# Antibody recognition of a helical surface on a CheY-like receiver

A protein surface that mixes hydrophobic and charged groups poses a chemical problem: a binder must cover the former without stripping water from the latter and leaving them unpaired. The mostly helical site studied here, on a CheY-like receiver from Phenylobacterium, placed phenylalanine and methionine beside aspartate, arginine and glutamine.

Target sequence: MAAAARRVDPVRRILVVDDDEQLCELVTDILEDAGYEAHCIHNDRGAFSALSGVMAYAALVVDVNLGPGVTGFDVARFARQMRPTLPVLYVSGDSSEASFRAFGVPGSAFVEKPFPADELVRRLRLITGDNEA

Starting antibody Fv: VH: QVQLVESGGGVVKPGGSLRVSCVVSGFTFSIFIDHWVRQAPGKGLEWVSSIFDYIGLTNYAESVKGRFTISRDNAKNSLYLQMNSLRAEDTAVYYCARDFFFPPDGGQEMPWGQGTLVTVSS VL: QAVVTQPPSVSGAPGQRVIISCTGSGSNIVGEPEVHWYQQLPGTAPKLLIYGNSNRESGVPDRFSGSKSGTSASLAITGLQAEDEADYYCQSYKGFLRMVFGGGTKLTVL

Modelled complex:
Amino acid sequence: MAAAARRVDPVRRILVVDDDEQLCELVTDILEDAGYEAHCIHNDRGAFSALSGVMAYAALVVDVNLGPGVTGFDVARFARQMRPTLPVLYVSGDSSEASFRAFGVPGSAFVEKPFPADELVRRLRLITGDNEA
Amino acid sequence: QVQLVESGGGVVKPGGSLRVSCVVSGFTFSIFIDHWVRQAPGKGLEWVSSIFDYIGLTNYAESVKGRFTISRDNAKNSLYLQMNSLRAEDTAVYYCARDFFFPPDGGQEMPWGQGTLVTVSS
Amino acid sequence: QAVVTQPPSVSGAPGQRVIISCTGSGSNIVGEPEVHWYQQLPGTAPKLLIYGNSNRESGVPDRFSGSKSGTSASLAITGLQAEDEADYYCQSYKGFLRMVFGGGTKLTVL
């Protein structure tokens, strides 16, 4: 019984927030190919609603630019209220290391668009401590 | 610069109803969570209810659930707490607080009102 | 039920350092939810001092500091002044939009 339980990989549920629906689907596909369960949300209100529910997420992958409303930085700060250690990976459409350093939550990472699929997954594994494919 | 002013407190019999209000002025930021927190005489702080109006979500302490209703009137920039089926243990000063979740430039993260006293007495 | 515990009182002389602890059990402070700290001067409303474990509210002097480790959080006050005499509350969460306050700590400045 204990040996069988140790062989089952846990479902890793990732909240993906990006107002670009095509990119959100691409990220979802990348993460599912890597063995994650990914849930895609397209705006800040949807992200707040998902994060205030009872569903647990292993990480947040959030685009900095979410169109009208607040930014991905604000979504991450909201998420960290209940989970101060929640892994966060930002996706940025420009090379703004200064913005990430100024507004990124502690222990987070970012990837710059456009990004290789393996880079997204590598960064996510690093911040979650997930060493298995 | 953000100011919260509670009103509507008073004396009410057990089983009665009362609505307390909180009017907010002096702010420029529109995303926030509003809280009601109460303090019985000589006692500590007790959370009562919160509303995150941006996503239409409310929550209540178990001791008041089903009896109290939190609401907002955005046109009047007012927060309400409708208190029904009042009990002696509901006697307290009721405070409102606005959690500016995304801190305004130079402003407070969570300003508080001065409180309004509700006394439930036969 | 989850409980947040504070000492009922602490005291210190002017210029000294005092520490007020906030210890949780159950699901509310067991390594996850943020802790906030409030000051309540006699006869006044509470005000936020520290949010998100360690961030000072606007206008709060840097002699007030917060920290959190495991199931415990601390408010440290250095350079103690007479006007620091107040009640201090910690607050955490039992769920989204569900706050829990500690019982409060009365600080006396000798």

All structures and binding changes were computed from models of the interface, and none was measured. Antibody residues carry H: or L: for the heavy or light chain and are numbered sequentially along each; unprefixed residues belong to the target.

Initially, H:Phe52, H:Tyr54 and H:Ile55 of CDR-H2 gathered around Phe48, while CDR-H3 met Asp74 and Phe78. The light chain covered Gln81 and Met82. Each mutant was compared with the parent sequence, meaning the best design at that point.

## 1. H:Phe101Arg + L:Gly95Leu

This mutant ranked far worse. H:Phe101 in CDR-H3 had rested against Phe78, and L:Gly95 in CDR-L3 had grazed Met82; afterwards, no binding orientation could be assigned reliably. Burying a charge may have been costly, but the bulk of leucine could also have interfered.

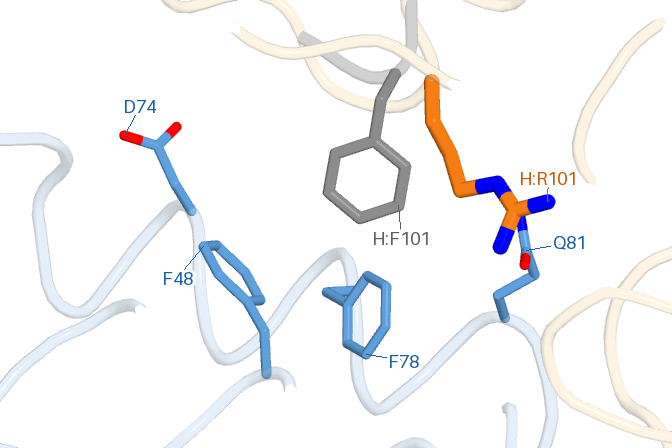
H:Phe101Arg laid onto the parent pose near Phe48, Asp74, Phe78 and Gln81, with the old side chain gray, the new one orange and target residues blue. In every panel, a dashed line is a polar contact in that particular model; the discussion ignores those that don't recur across predictions.

## 2. H:Phe52Ile + H:Ile55Ser + H:Phe102Trp

Predicted binding was much weaker. In the parent sequence, H:Phe52 bridged Phe48 and Phe78, H:Ile55 lay against Arg45 and Phe48, and H:Phe102 met Asp74. The mutant's placement was uncertain, and the loss of hydrophobic surface in CDR-H2 could not be separated from the larger ring in CDR-H3.

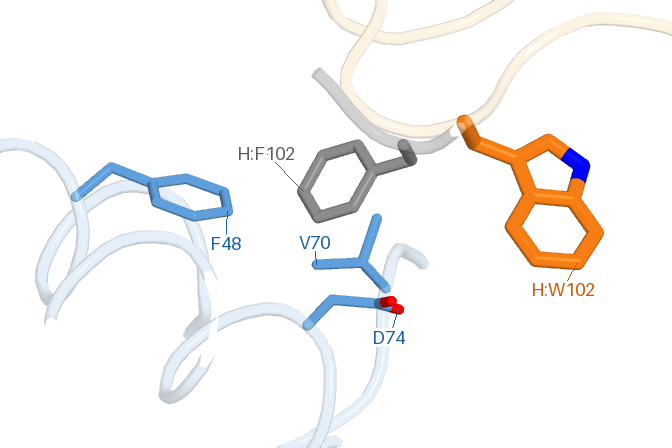
H:Phe102Trp superimposed on the parent pose, with Phe48, Val70 and Asp74.

## 3. H:Leu57Tyr + H:Phe102Leu + L:Tyr51Trp

The combination was computed to be unfavorable, and the antibody docked differently. H:Tyr57 traded the leucine's slight contact with Ser52 for packing against Val70 and Asp74, hydrogen bonding to the latter. H:Leu102 left Asp74 and only brushed Ser49, Ser52 and Gly53, while framework residue L:Trp51 lost a marginal contact with Arg77. The new hydrogen bond apparently did not offset the rearrangement.

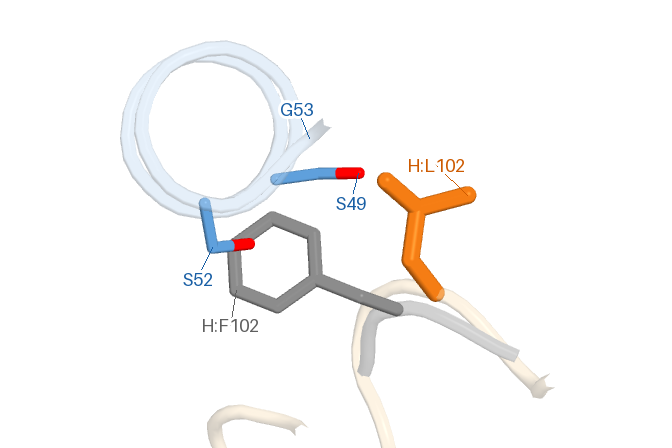
H:Phe102Leu near Ser49, Ser52 and Gly53, with the parent laid onto the new pose.

## 4. H:Ile55His + L:Glu32Met + L:Phe96Thr

This mutant was predicted to bind far more weakly and gave no dependable complex. The edits replaced two hydrophobic contact residues, H:Ile55 and L:Phe96, the latter having covered Ser52 and Phe78. These seemed likelier causes than the change at L:Glu32, which had only skimmed Met82 and Pro84, although none was isolated.

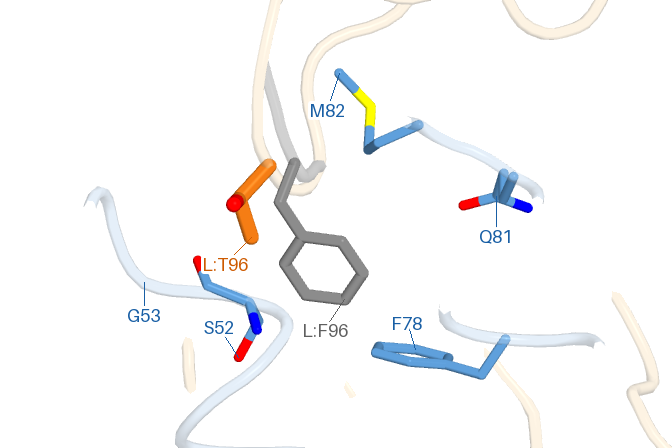
L:Phe96Thr placed in the parent pose beside Ser52, Phe78, Gln81 and Met82.

## 5. H:Ile55Ser

On its own, this edit ranked far worse, leaving the antibody without a well-defined position. Small, polar serine presumably could not replace the isoleucine surface that lay against Arg45 and Phe48.

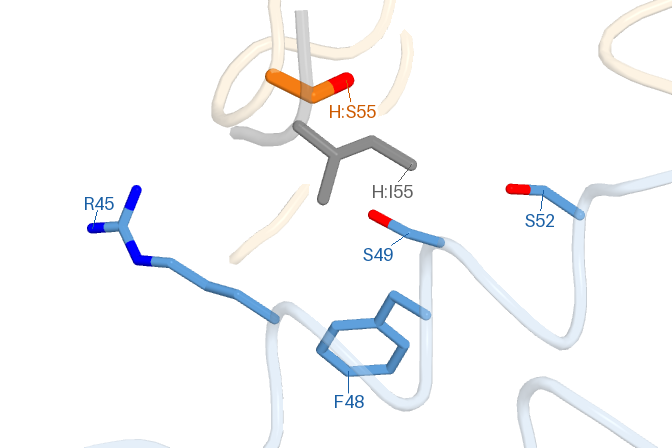
H:Ile55Ser overlaid on the parent pose near Arg45, Phe48, Ser49 and Ser52.

## 6. H:Phe52Leu

Much weaker predicted binding followed, and the docking became uncertain. Leucine preserved hydrophobicity, which suggested that bridging Phe48 and Phe78 also required the reach or flat face of an aromatic ring.

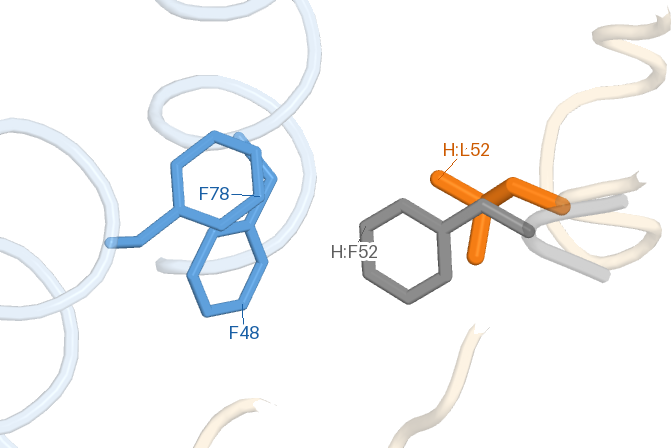
H:Phe52Leu laid onto the parent pose, with Phe48 and Phe78.

## 7. H:Pro103Tyr + L:Tyr93Phe

This mutant ranked better and became the parent sequence. L:Phe93 in CDR-L3 kept the packing against Gln81 and Met82, while H:Tyr103 exchanged the proline's glancing contact with Arg77 for one with the target's Phe103. Removing a hydroxyl beside methionine or relaxing CDR-H3 might have helped, but the contacts offered no clear explanation.

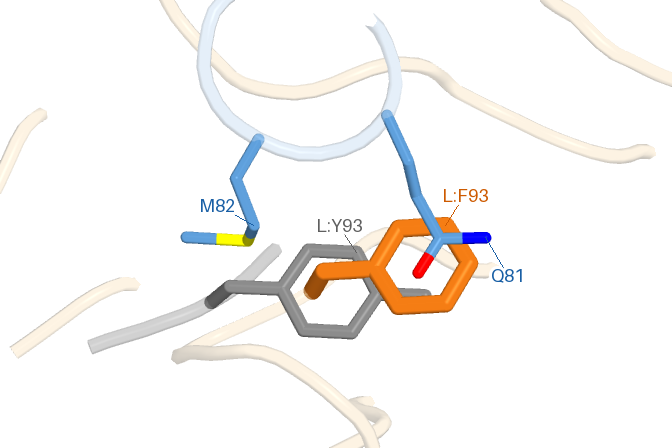
L:Tyr93Phe beside Gln81 and Met82.

## 8. H:Met110Phe + L:Met99Arg

With these edits, the antibody was predicted to bind far worse and could not be placed reliably. Neither methionine had touched the target consistently, so the effect may have been indirect, perhaps through the packing of CDR-H3 and CDR-L3.

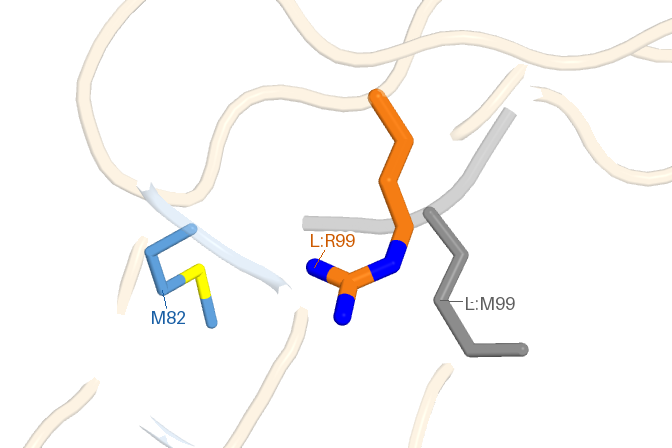
L:Met99Arg shown with the target's Met82.

## 9. L:Glu34Gln

This edit was computed to be strongly unfavorable. L:Glu34 in CDR-L1 had lain against Arg80 and Gln81, sharing a backbone-to-backbone hydrogen bond with Gln81. Glutamine made no persistent contact, and L:Phe93 also lost its packing against Met82. Why removing the charge at nearly constant size disturbed so much was unclear.

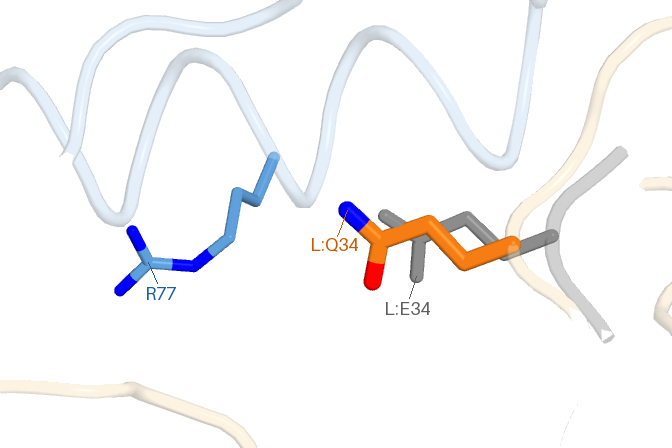
L:Glu34Gln shown with Arg77, with the parent laid onto the new pose.

## 10. H:Phe52Leu + H:Gly107Asp + L:Pro33Thr

The mutant ranked worse and adopted another orientation. H:Leu52 lost Phe48 and scarcely reached Phe78, L:Thr33 gave up the proline's contact with Met82, and H:Asp107, like the glycine, found no stable partner. The result agreed with mutant 6, although the accompanying edits may have contributed.

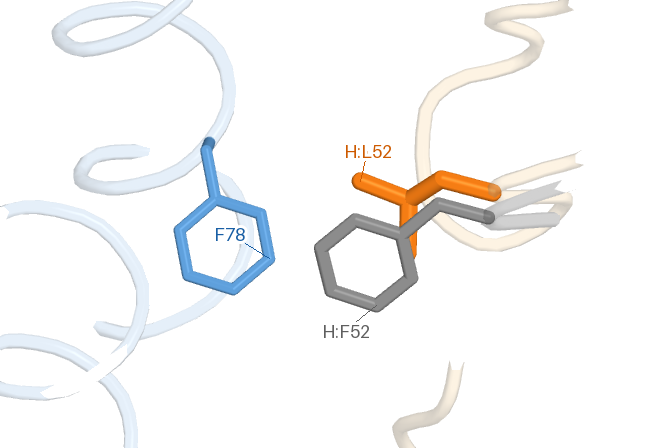
H:Phe52Leu near Phe78, with the parent superimposed on the new pose.

## 11. H:Leu57Asn + L:Glu34Ala + L:Phe96Asn

Predicted binding was stronger, and all three edits were carried forward. L:Asn96 gave up Ser52 but kept Phe78, reached Met82 and hydrogen bonded to Gln81, which also gained a bond from H:Asp99. H:Asn57 made no lasting contact. L:Ala34 lost Arg80 yet retained the packing and backbone bond with Gln81, so the glutamate's charge was dispensable in this setting. No single edit could be credited.

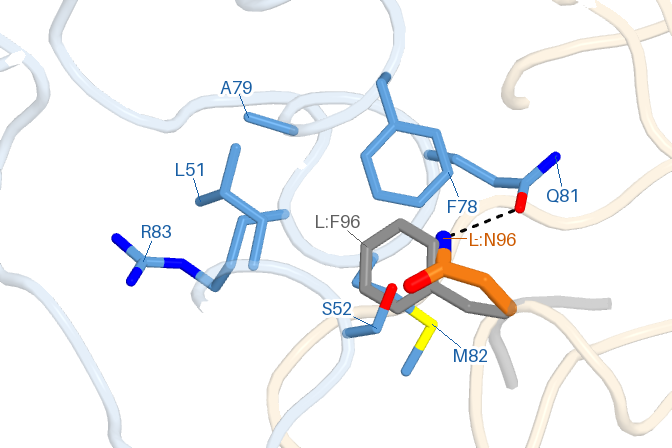
L:Phe96Asn among Ser52, Phe78, Gln81 and Met82.

## 12. H:Phe102Gly

The glycine mutant was predicted to bind more tightly and became the parent sequence. A backbone hydrogen bond to Arg77 replaced the ring's packing against Asp74 and Arg77, although H:Asp99 and L:Asn96 lost their bonds to Gln81. A bulky hydrophobic group probably suited this charged patch poorly, whereas glycine may have let the polar backbone approach.

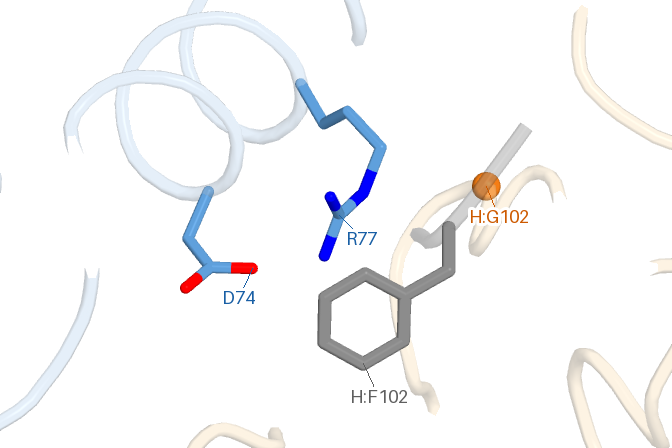
H:Phe102Gly beside Asp74 and Arg77.

## 13. H:Phe100Glu

This edit weakened predicted binding. H:Phe100 had made no consistent target contact, and glutamate only grazed Gln81, yet changes spread. H:Phe101 gained Gln81 and H:Tyr103 formed a backbone bond to Arg77, but H:Pro104 lost Arg77 and L:Pro33 lost Met82. The backbone bond of L:Ala34 moved from Gln81 to Met82. The ring may therefore have supported the shape of CDR-H3.

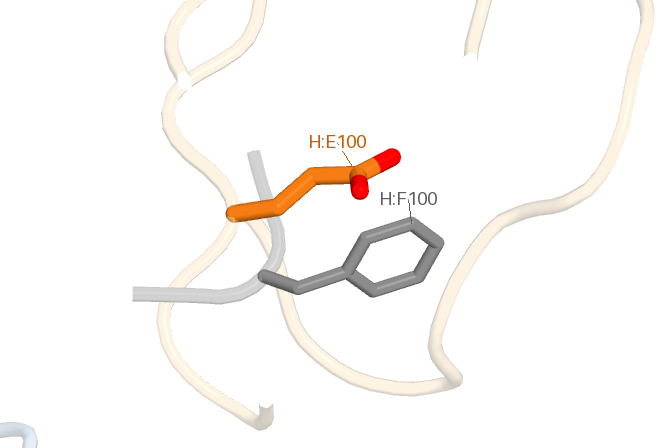
H:Phe100Glu, with no target residue close enough to be drawn.

## 14. H:Met110Phe + L:Pro33Tyr

The pair ranked worse. L:Tyr33 kept Met82 and added packing and a hydrogen bond with Arg83, while H:Ile55 reached Ser49 and H:Asp99 bonded to Gln81 again. However, H:Pro104 lost the target's Phe103, and L:Ala34 left Gln81 to bond with the Met82 backbone. That shift may have outweighed the gains, or H:Phe110, still without steady target contact, may have strained its loop.

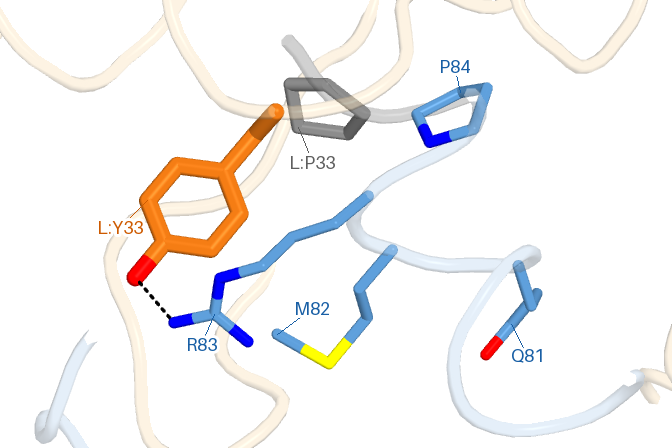
L:Pro33Tyr near Gln81, Met82, Arg83 and Pro84.

## 15. H:Phe52Arg + L:Phe93Gly + L:Asn96Asp

Predicted binding was far weaker, and no trustworthy arrangement emerged. The edits removed the rings covering Phe48, Phe78, Gln81 and Met82 and brought charges to a largely hydrophobic patch. Any of the three could have been damaging.

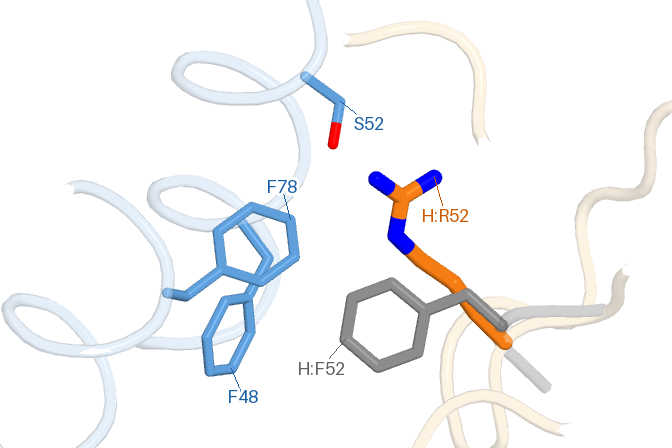
H:Phe52Arg laid onto the parent pose near Phe48, Ser52 and Phe78.

## The resulting design and the site's preferences

Mutant 12 was the best design overall, ranking far better than the start with a confidently predicted interface. It carried H:Leu57Asn + H:Phe102Gly + H:Pro103Tyr + L:Glu34Ala + L:Tyr93Phe + L:Phe96Asn.

Final sequence: VH: QVQLVESGGGVVKPGGSLRVSCVVSGFTFSIFIDHWVRQAPGKGLEWVSSIFDYIGNTNYAESVKGRFTISRDNAKNSLYLQMNSLRAEDTAVYYCARDFFGYPDGGQEMPWGQGTLVTVSS VL: QAVVTQPPSVSGAPGQRVIISCTGSGSNIVGEPAVHWYQQLPGTAPKLLIYGNSNRESGVPDRFSGSKSGTSASLAITGLQAEDEADYYCQSFKGNLRMVFGGGTKLTVL

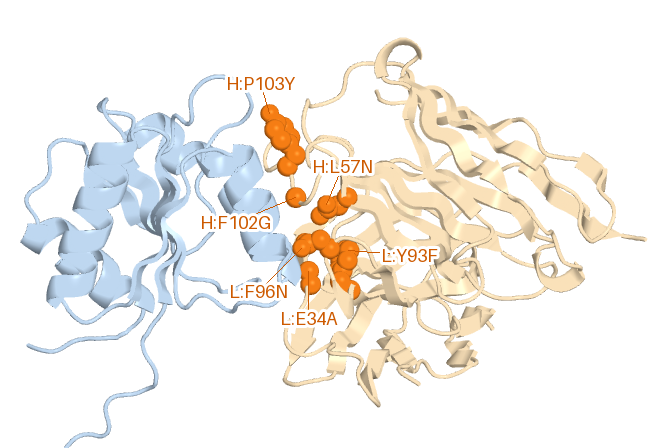
The final complex, with the target pale blue, the binder pale orange and side chains that differ from the start as orange spheres.

The predictions favored a hydrophobic core over Phe48 and Phe78, with an aromatic ring at H:52, a branched nonpolar side chain at H:55 and probably a ring at H:101. H:Ile31 against Phe48 and Val70, H:Tyr54 bonded to Asp44 and Arg45, and H:Pro104 against Arg77 and Phe103 extended this surface but were never varied.

Beside Asp74 and Arg77, they favored glycine at H:102, offering its backbone. Around Gln81 and Met82, the preferred combination was proline at L:33, phenylalanine at L:93, asparagine at L:96 and alanine at L:34, with its backbone bond to Gln81 intact.

The predictions argued against shrinking or charging the core, against glutamine at L:34 and against glutamate at H:100. Less certainly, they also disfavored replacing H:Met110 or L:Met99, and adding peripheral hydrogen bonds at the expense of established contacts.